# Designing a minibinder for a halobacterial transcription antitermination protein

The target is a transcription antitermination protein from Halobacteria.

Target sequence: MNGQDLAAELRDDHETPFSRLGSSKALYALTGGEMDAAPVRAAAADDARSLASVLDDWVGDEDDDDVASLFEELAETARDHASSVAPDDHESGDAPEMDAELAGFSDTKPRLGGLLARYLVTLKHVEQMVGFFVGDADPRTASEFRDLRGDIEDARDRVAATLDELCDEDDDWANASRAADAVVEVAYDDYVETLESMGVKPKNVC

Starting binder sequence: SLMFNIHMARGRQAAEKSAAAIRNDPRVSIDVYIDLFEEYVRRVAAELSDPEKLRRLEEARQRFLALMRRLREERARQ

All structures and binding outcomes here are computed predictions, not measurements.

## Lysine in place of Leu36

Leu36, in the binder's second helix, rests against the target's Val130, Ala142 and Arg146. What happens with lysine here?

Prediction: Predicted affinity falls sharply, and the starting design remains the running best. The model cannot place this variant reliably on the target. A charged side chain probably fits poorly against a largely nonpolar patch, especially beside a positive arginine.

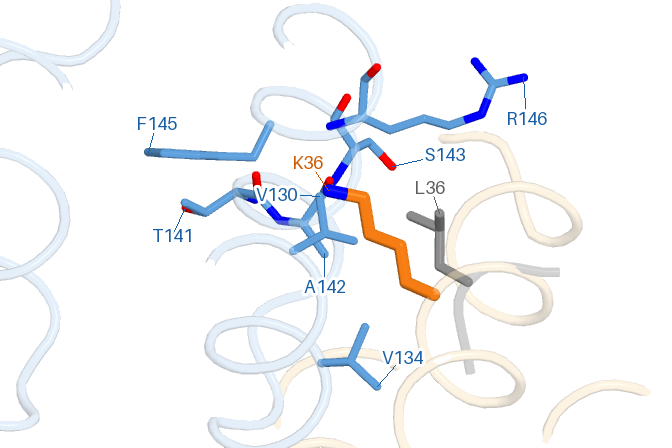
Lysine (orange) in place of Leu36 (gray), with the variant overlaid on the earlier pose and target residues, including Val130, Ala142 and Arg146, in blue. Throughout, dashed lines are the polar contacts of just the one model drawn; the discussion ignores those that don't recur across predictions.

## Glutamine in place of Asp25

Asp25, in a binder loop, forms a salt bridge with the target's Arg140. How does neutral glutamine compare?

Prediction: The variant is expected to be a weaker binder and is set aside. Gln25 hydrogen-bonds to the backbone of target Ala137, and the binder shifts, trading several packing contacts for others. The new arrangement apparently does not make up for the lost charge pair.

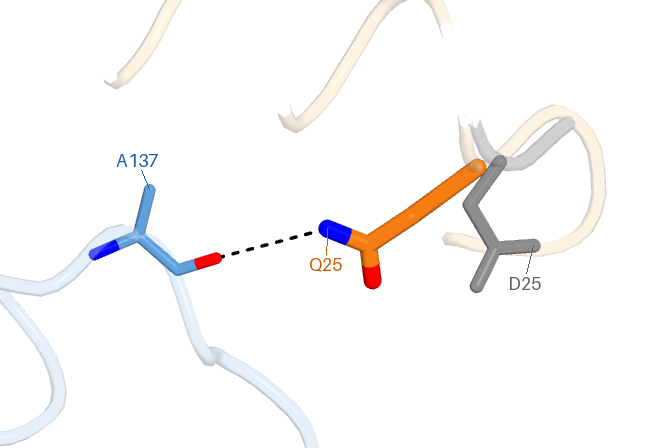
Glutamine in place of Asp25 near target Ala137, with the previous binder overlaid on the new pose.

## Arginine in place of Tyr40

Tyr40, in the binder's second helix, lies over the target's Gly131, Val134 and Gly135. What does arginine do here?

Prediction: Predicted affinity is about the same, and tyrosine stays. Arg40 still covers target Val134 and Gly135. Elsewhere, binder Glu47 gains packing against target Cys206, while binder Arg43 loses its packing against target Glu127. Arginine's long chain may cover this glycine-rich surface much as the ring does.

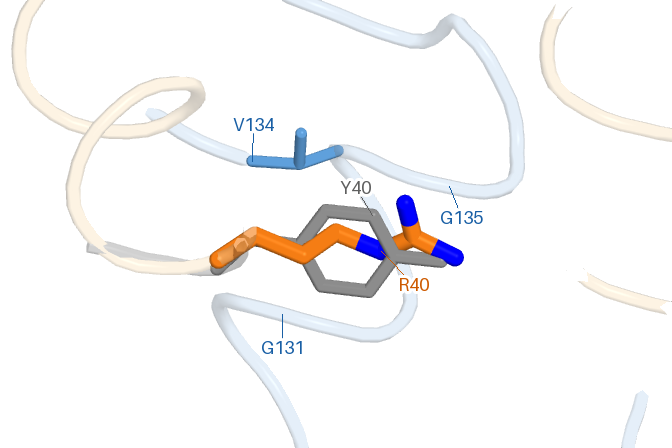
Arginine in place of Tyr40, with target Gly131, Val134 and Gly135.

## Glutamine in place of Lys53

Lys53, in the binder's third helix, has no lasting contact with the target. What follows from glutamine here?

Prediction: The change is predicted to boost binding greatly, and this variant becomes the running best. Gln53 makes no lasting contact either. Binder Arg43 no longer lies against target Glu127 or near the like-charged target Arg149. Reduced repulsion might contribute, but the contacts do not clearly explain so large a gain.

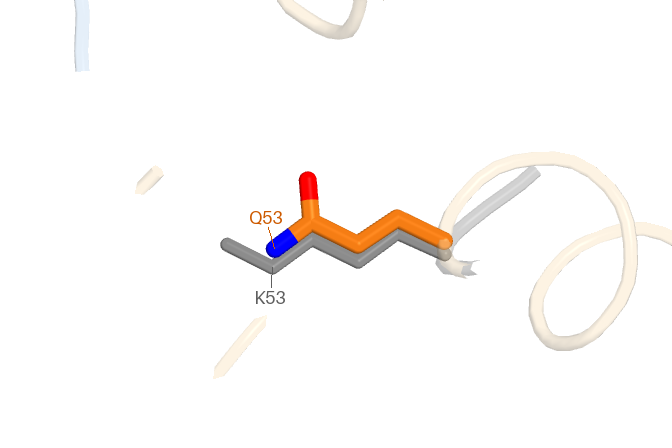
Glutamine in place of Lys53, with no target residue near enough to show.

## Leucine in place of Gly11

Gly11, in the binder's first helix, makes no consistent contact with the target. How does the design fare with leucine here?

Prediction: Predicted affinity rises substantially, and the running best now carries both Leu11 and Gln53. Leu11 does not engage the target itself, but the binder settles differently. Its Leu2 and Met3 meet target Tyr28, and Met3 also reaches target Lys25. Binder Lys17 gives up contacts with target Ala137 and the Asp136 backbone, and binder Ala21 leaves target Pro139. Leucine favors a helix far more than glycine does, so it may steady the first helix and help position its starting end.

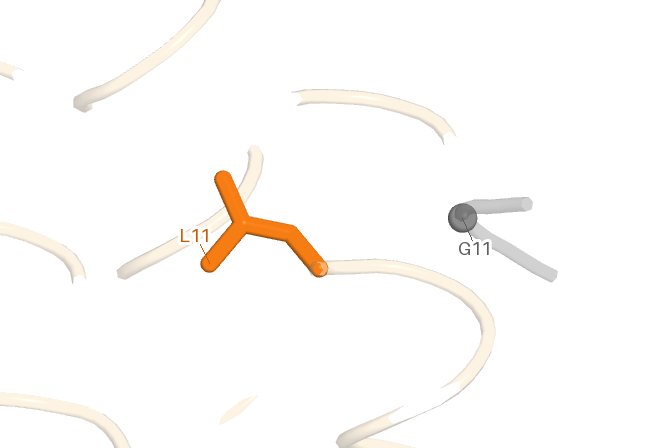
Leucine in place of Gly11, with the previous binder overlaid on the new pose and no target residue near enough to show.

## Valine in place of Ala14

Ala14, in the binder's first helix, just grazes the target's Gly135 and Ala137. What is the effect of valine?

Prediction: This variant is much less likely to bind, by the model, so alanine stays. Val14 presses against target Gly135 and Asp136. Hydrogen bonds form elsewhere, but binder Tyr33 loses target Pro139, and binder Glu47 loses its backbone hydrogen bond to target Cys206. Branched valine may crowd a close approach, and it also suits helices less well than alanine.

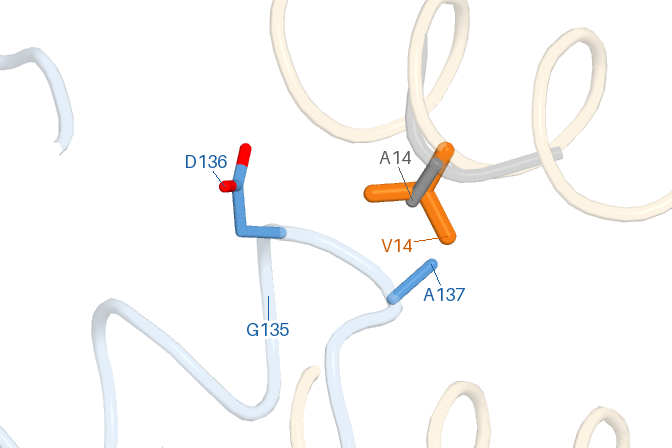
Valine in place of Ala14, beside target Gly135, Asp136 and Ala137.

## Glutamate in place of Arg10

Arg10, in the binder's first helix, lies against target Phe132, hydrogen-bonds to its backbone and forms a salt bridge with target Asp136. What does reversing the charge do?

Prediction: Predicted affinity decreases, and the change is dropped. Glu10 touches target Gly135 and hydrogen-bonds to the backbone of Asp136, but the Phe132 contacts are gone. Two negative side chains now sit close together, probably turning attraction into repulsion.

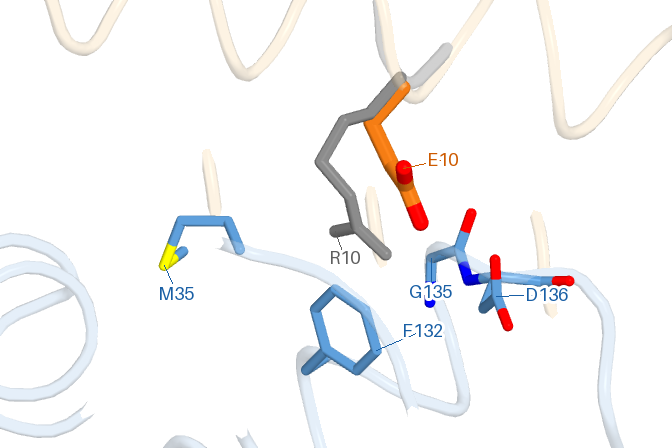
Glutamate in place of Arg10, with target Met35, Phe132, Gly135 and Asp136.

## Methionine in place of Leu36

In the running best, binder Leu36 nestles against the target's Val134, Ala137 and Pro139. How does methionine compare?

Prediction: Expected binding hardly changes, and leucine is retained. Met36 keeps these partners and adds target Asp138, while binder Val32 loses touch with target Pro139. A flexible hydrophobic side chain of similar size seems to serve this patch equally well.

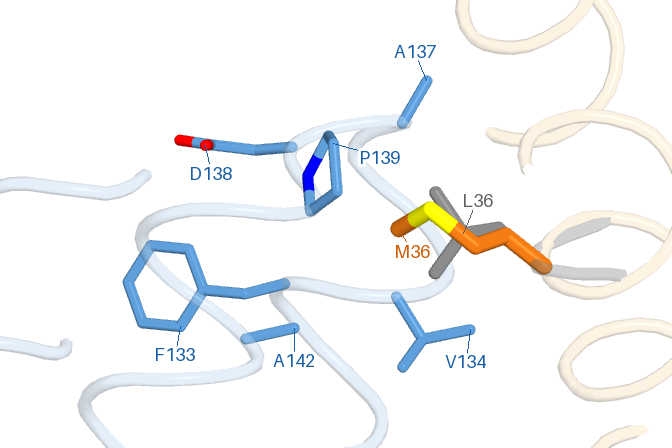
Methionine in place of Leu36, among target residues including Val134, Ala137, Asp138 and Pro139.

## Tyrosine in place of Phe4

Phe4, early in the binder's first helix, only brushes the target's Cys206. What comes of adding tyrosine's hydroxyl group?

Prediction: Predicted affinity holds roughly steady, leaving the running best as it is. Tyr4 makes the same glancing contact, and its hydroxyl appears to find no partner on the target.

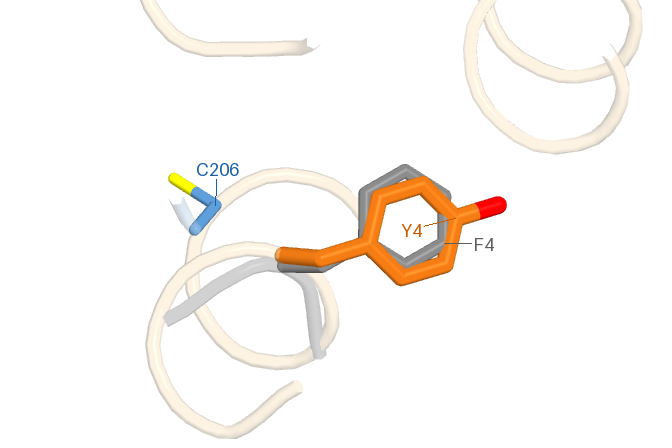
Tyrosine in place of Phe4, near target Cys206.

## Leucine in place of Val32

Val32, in the binder's second helix, sits against the target's Pro139. What happens with the larger leucine?

Prediction: The variant is about as likely to bind, by the model, and valine stays. Leu32 meets the same proline and nothing new, which suggests that the extra bulk goes unused.

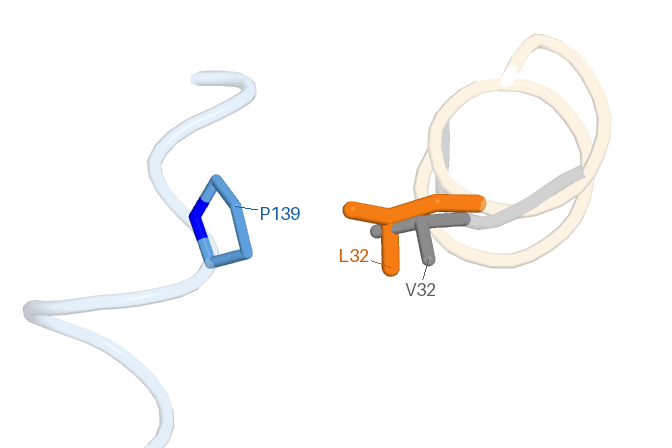
Leucine in place of Val32, beside target Pro139.

## Glutamine in place of Leu36

Binder Leu36 contacts the target's Val134, Ala137 and Pro139 from the second helix. How does polar, uncharged glutamine fare here?

Prediction: The change is predicted to diminish binding and is not kept. Gln36 still reaches target Val134 and Pro139 but loses Ala137. Taken with the lysine and methionine variants, this suggests that the position needs a hydrophobic side chain, since nonpolar neighbors cannot replace the water that a polar group gives up.

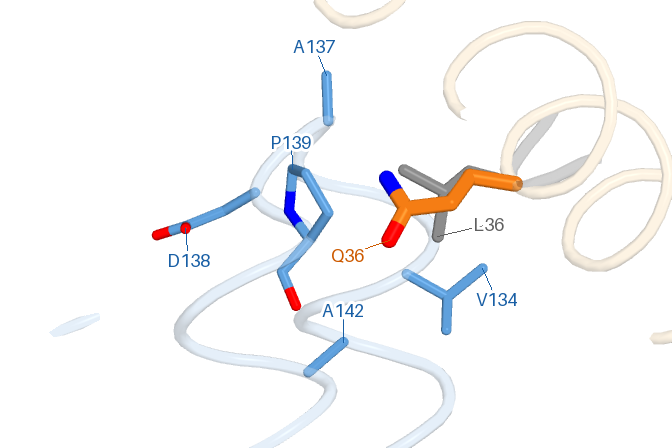
Glutamine in place of Leu36, with target residues including Val134, Ala137 and Pro139.

## Leucine in place of Glu39

Glu39, in the binder's second helix, touches target Val134 and forms a salt bridge with target Arg146. What does leucine do here?

Prediction: A weaker binder is expected, so glutamate remains. Leu39 preserves the contact with target Val134 but cannot pair with the arginine. The missing salt bridge is the likely cost.

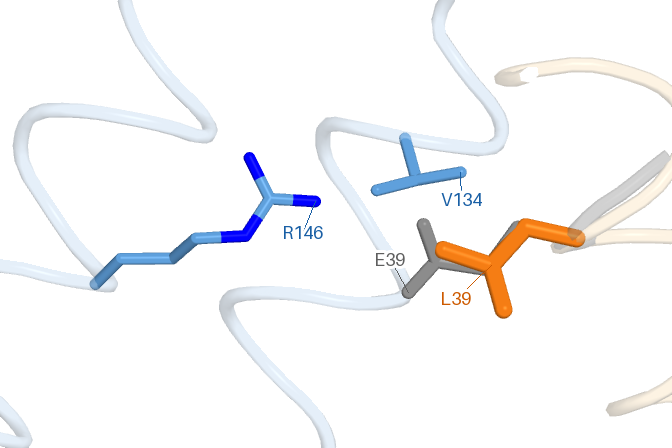
Leucine in place of Glu39, with target Val134 and Arg146.

## Lysine in place of Ala45

Ala45, in the binder's second helix, has no regular partner on the target. What is the effect of lysine?

Prediction: There is little difference in predicted affinity, and the change is not carried forward. Lys45 finds no regular partner either, so its charge presumably lies outside the interface.

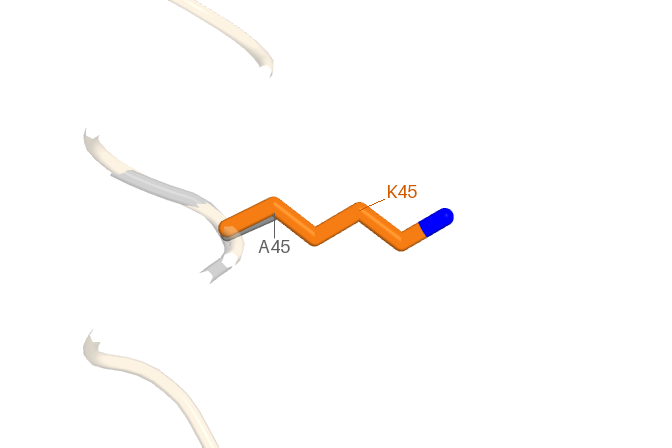
Lysine in place of Ala45, with no target residue near enough to show.

## Isoleucine in place of Val32

Binder Val32 leans on the target's Pro139. How does isoleucine, similarly branched but one carbon larger, compare?

Prediction: Modelled binding is essentially unchanged, and valine is again retained. Ile32 keeps the proline contact. With valine, leucine and isoleucine faring alike, the exact shape of this hydrophobic side chain seems to matter little.

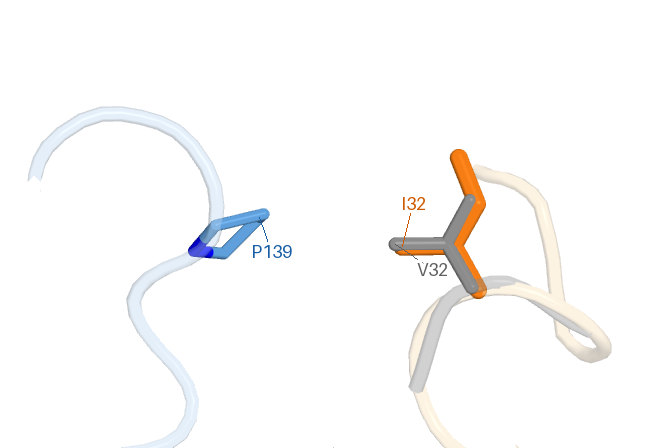
Isoleucine in place of Val32, beside target Pro139.

## Phenylalanine in place of Tyr33

Tyr33, in the binder's second helix, rests on the target's Ala137 and Pro139. What follows from removing its hydroxyl group?

Prediction: Predicted affinity falls steeply, and tyrosine stays. Phe33 contacts target Val134 and Pro139. Binder Ser1 and Arg10 gain contacts, but binder Ile6 leaves target Tyr28, binder Val32 leaves target Pro139, and binder Lys17 loses its salt bridge to target Asp136. The hydroxyl may help orient the ring and its surroundings, though no hydrogen bond from it to the target is seen, and the cause is uncertain.

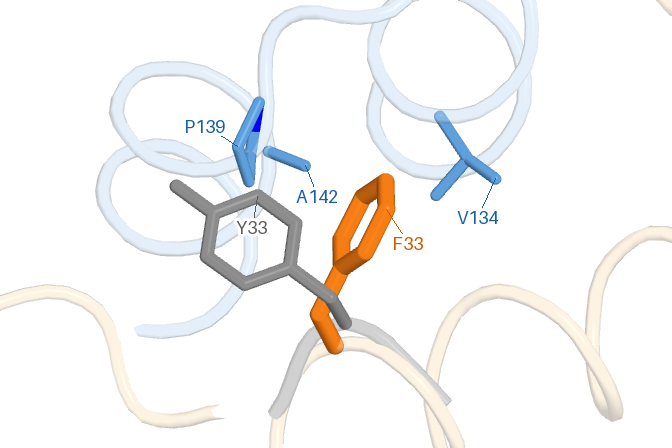
Phenylalanine in place of Tyr33 near target Val134, Pro139 and Ala142, with the previous binder overlaid on the new pose.

## Phenylalanine in place of Lys17

Lys17, in the binder's first helix, forms a salt bridge with the target's Asp136. What happens with an aromatic ring here?

Prediction: The variant is expected to bind about as well as the running best and is not adopted. Phe17 lies against target Ala137, while binder Tyr33 loses contact with target Pro139. The new packing may offset the lost salt bridge, or that bridge may contribute little.

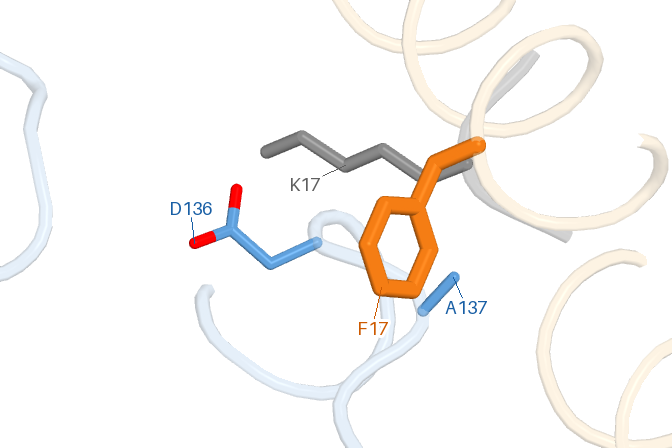
Phenylalanine in place of Lys17, with target Asp136 and Ala137.

## The overall best design

The best design has leucine in place of Gly11 and glutamine in place of Lys53. Its predicted affinity is far above that of the starting design, and its interface is modelled with confidence.

Final binder sequence: SLMFNIHMARLRQAAEKSAAAIRNDPRVSIDVYIDLFEEYVRRVAAELSDPEQLRRLEEARQRFLALMRRLREERARQ

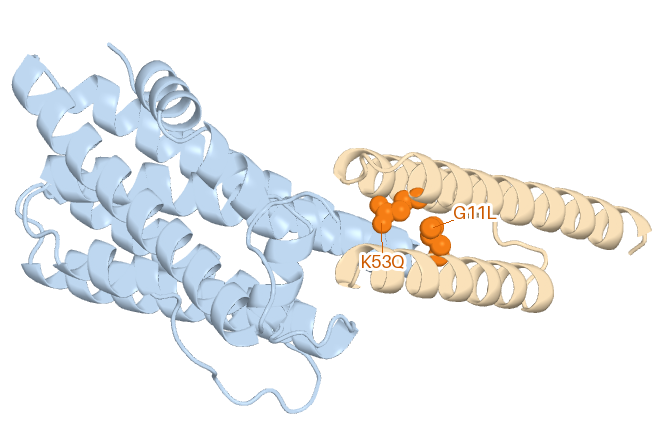
The whole final complex, with the target in pale blue, the binder in pale orange, and the binder's Leu11 and Gln53 side chains as orange spheres.

## What this target wants from a binder

The predictions favor an interface carried mainly by the binder's first two helices. On the first, Leu2, Met3 and Ile6 gather around target Tyr28, and His7 hydrogen-bonds to target Ser24, though none of these binder positions is varied here. Arginine suits binder position 10, where it engages target Phe132 and Asp136, and small alanine suits position 14. Position 17 accepts lysine or phenylalanine.

On the second helix, the predictions favor hydrophobic cover for the target's Val134, Ala137 and Pro139: leucine or methionine at binder position 36, tyrosine at 33, and valine, leucine or isoleucine at 32. Glutamate at 39 pairs with target Arg146, and either tyrosine or arginine at 40 covers target Gly135. Binder Arg43, Glu47 and the adjoining loop's Leu48, also unvaried, extend the interface to target Glu127, Ser24 and Cys206.

The model disfavors lysine or glutamine at binder position 36, glutamate at 10, valine at 14, phenylalanine at 33, leucine at 39 and, in the starting design, glutamine at 25. Both large predicted gains come from residues without lasting target contact, Leu11 and Gln53, so the predictions also favor attention to positions that may shape how the binder folds and sits on the target.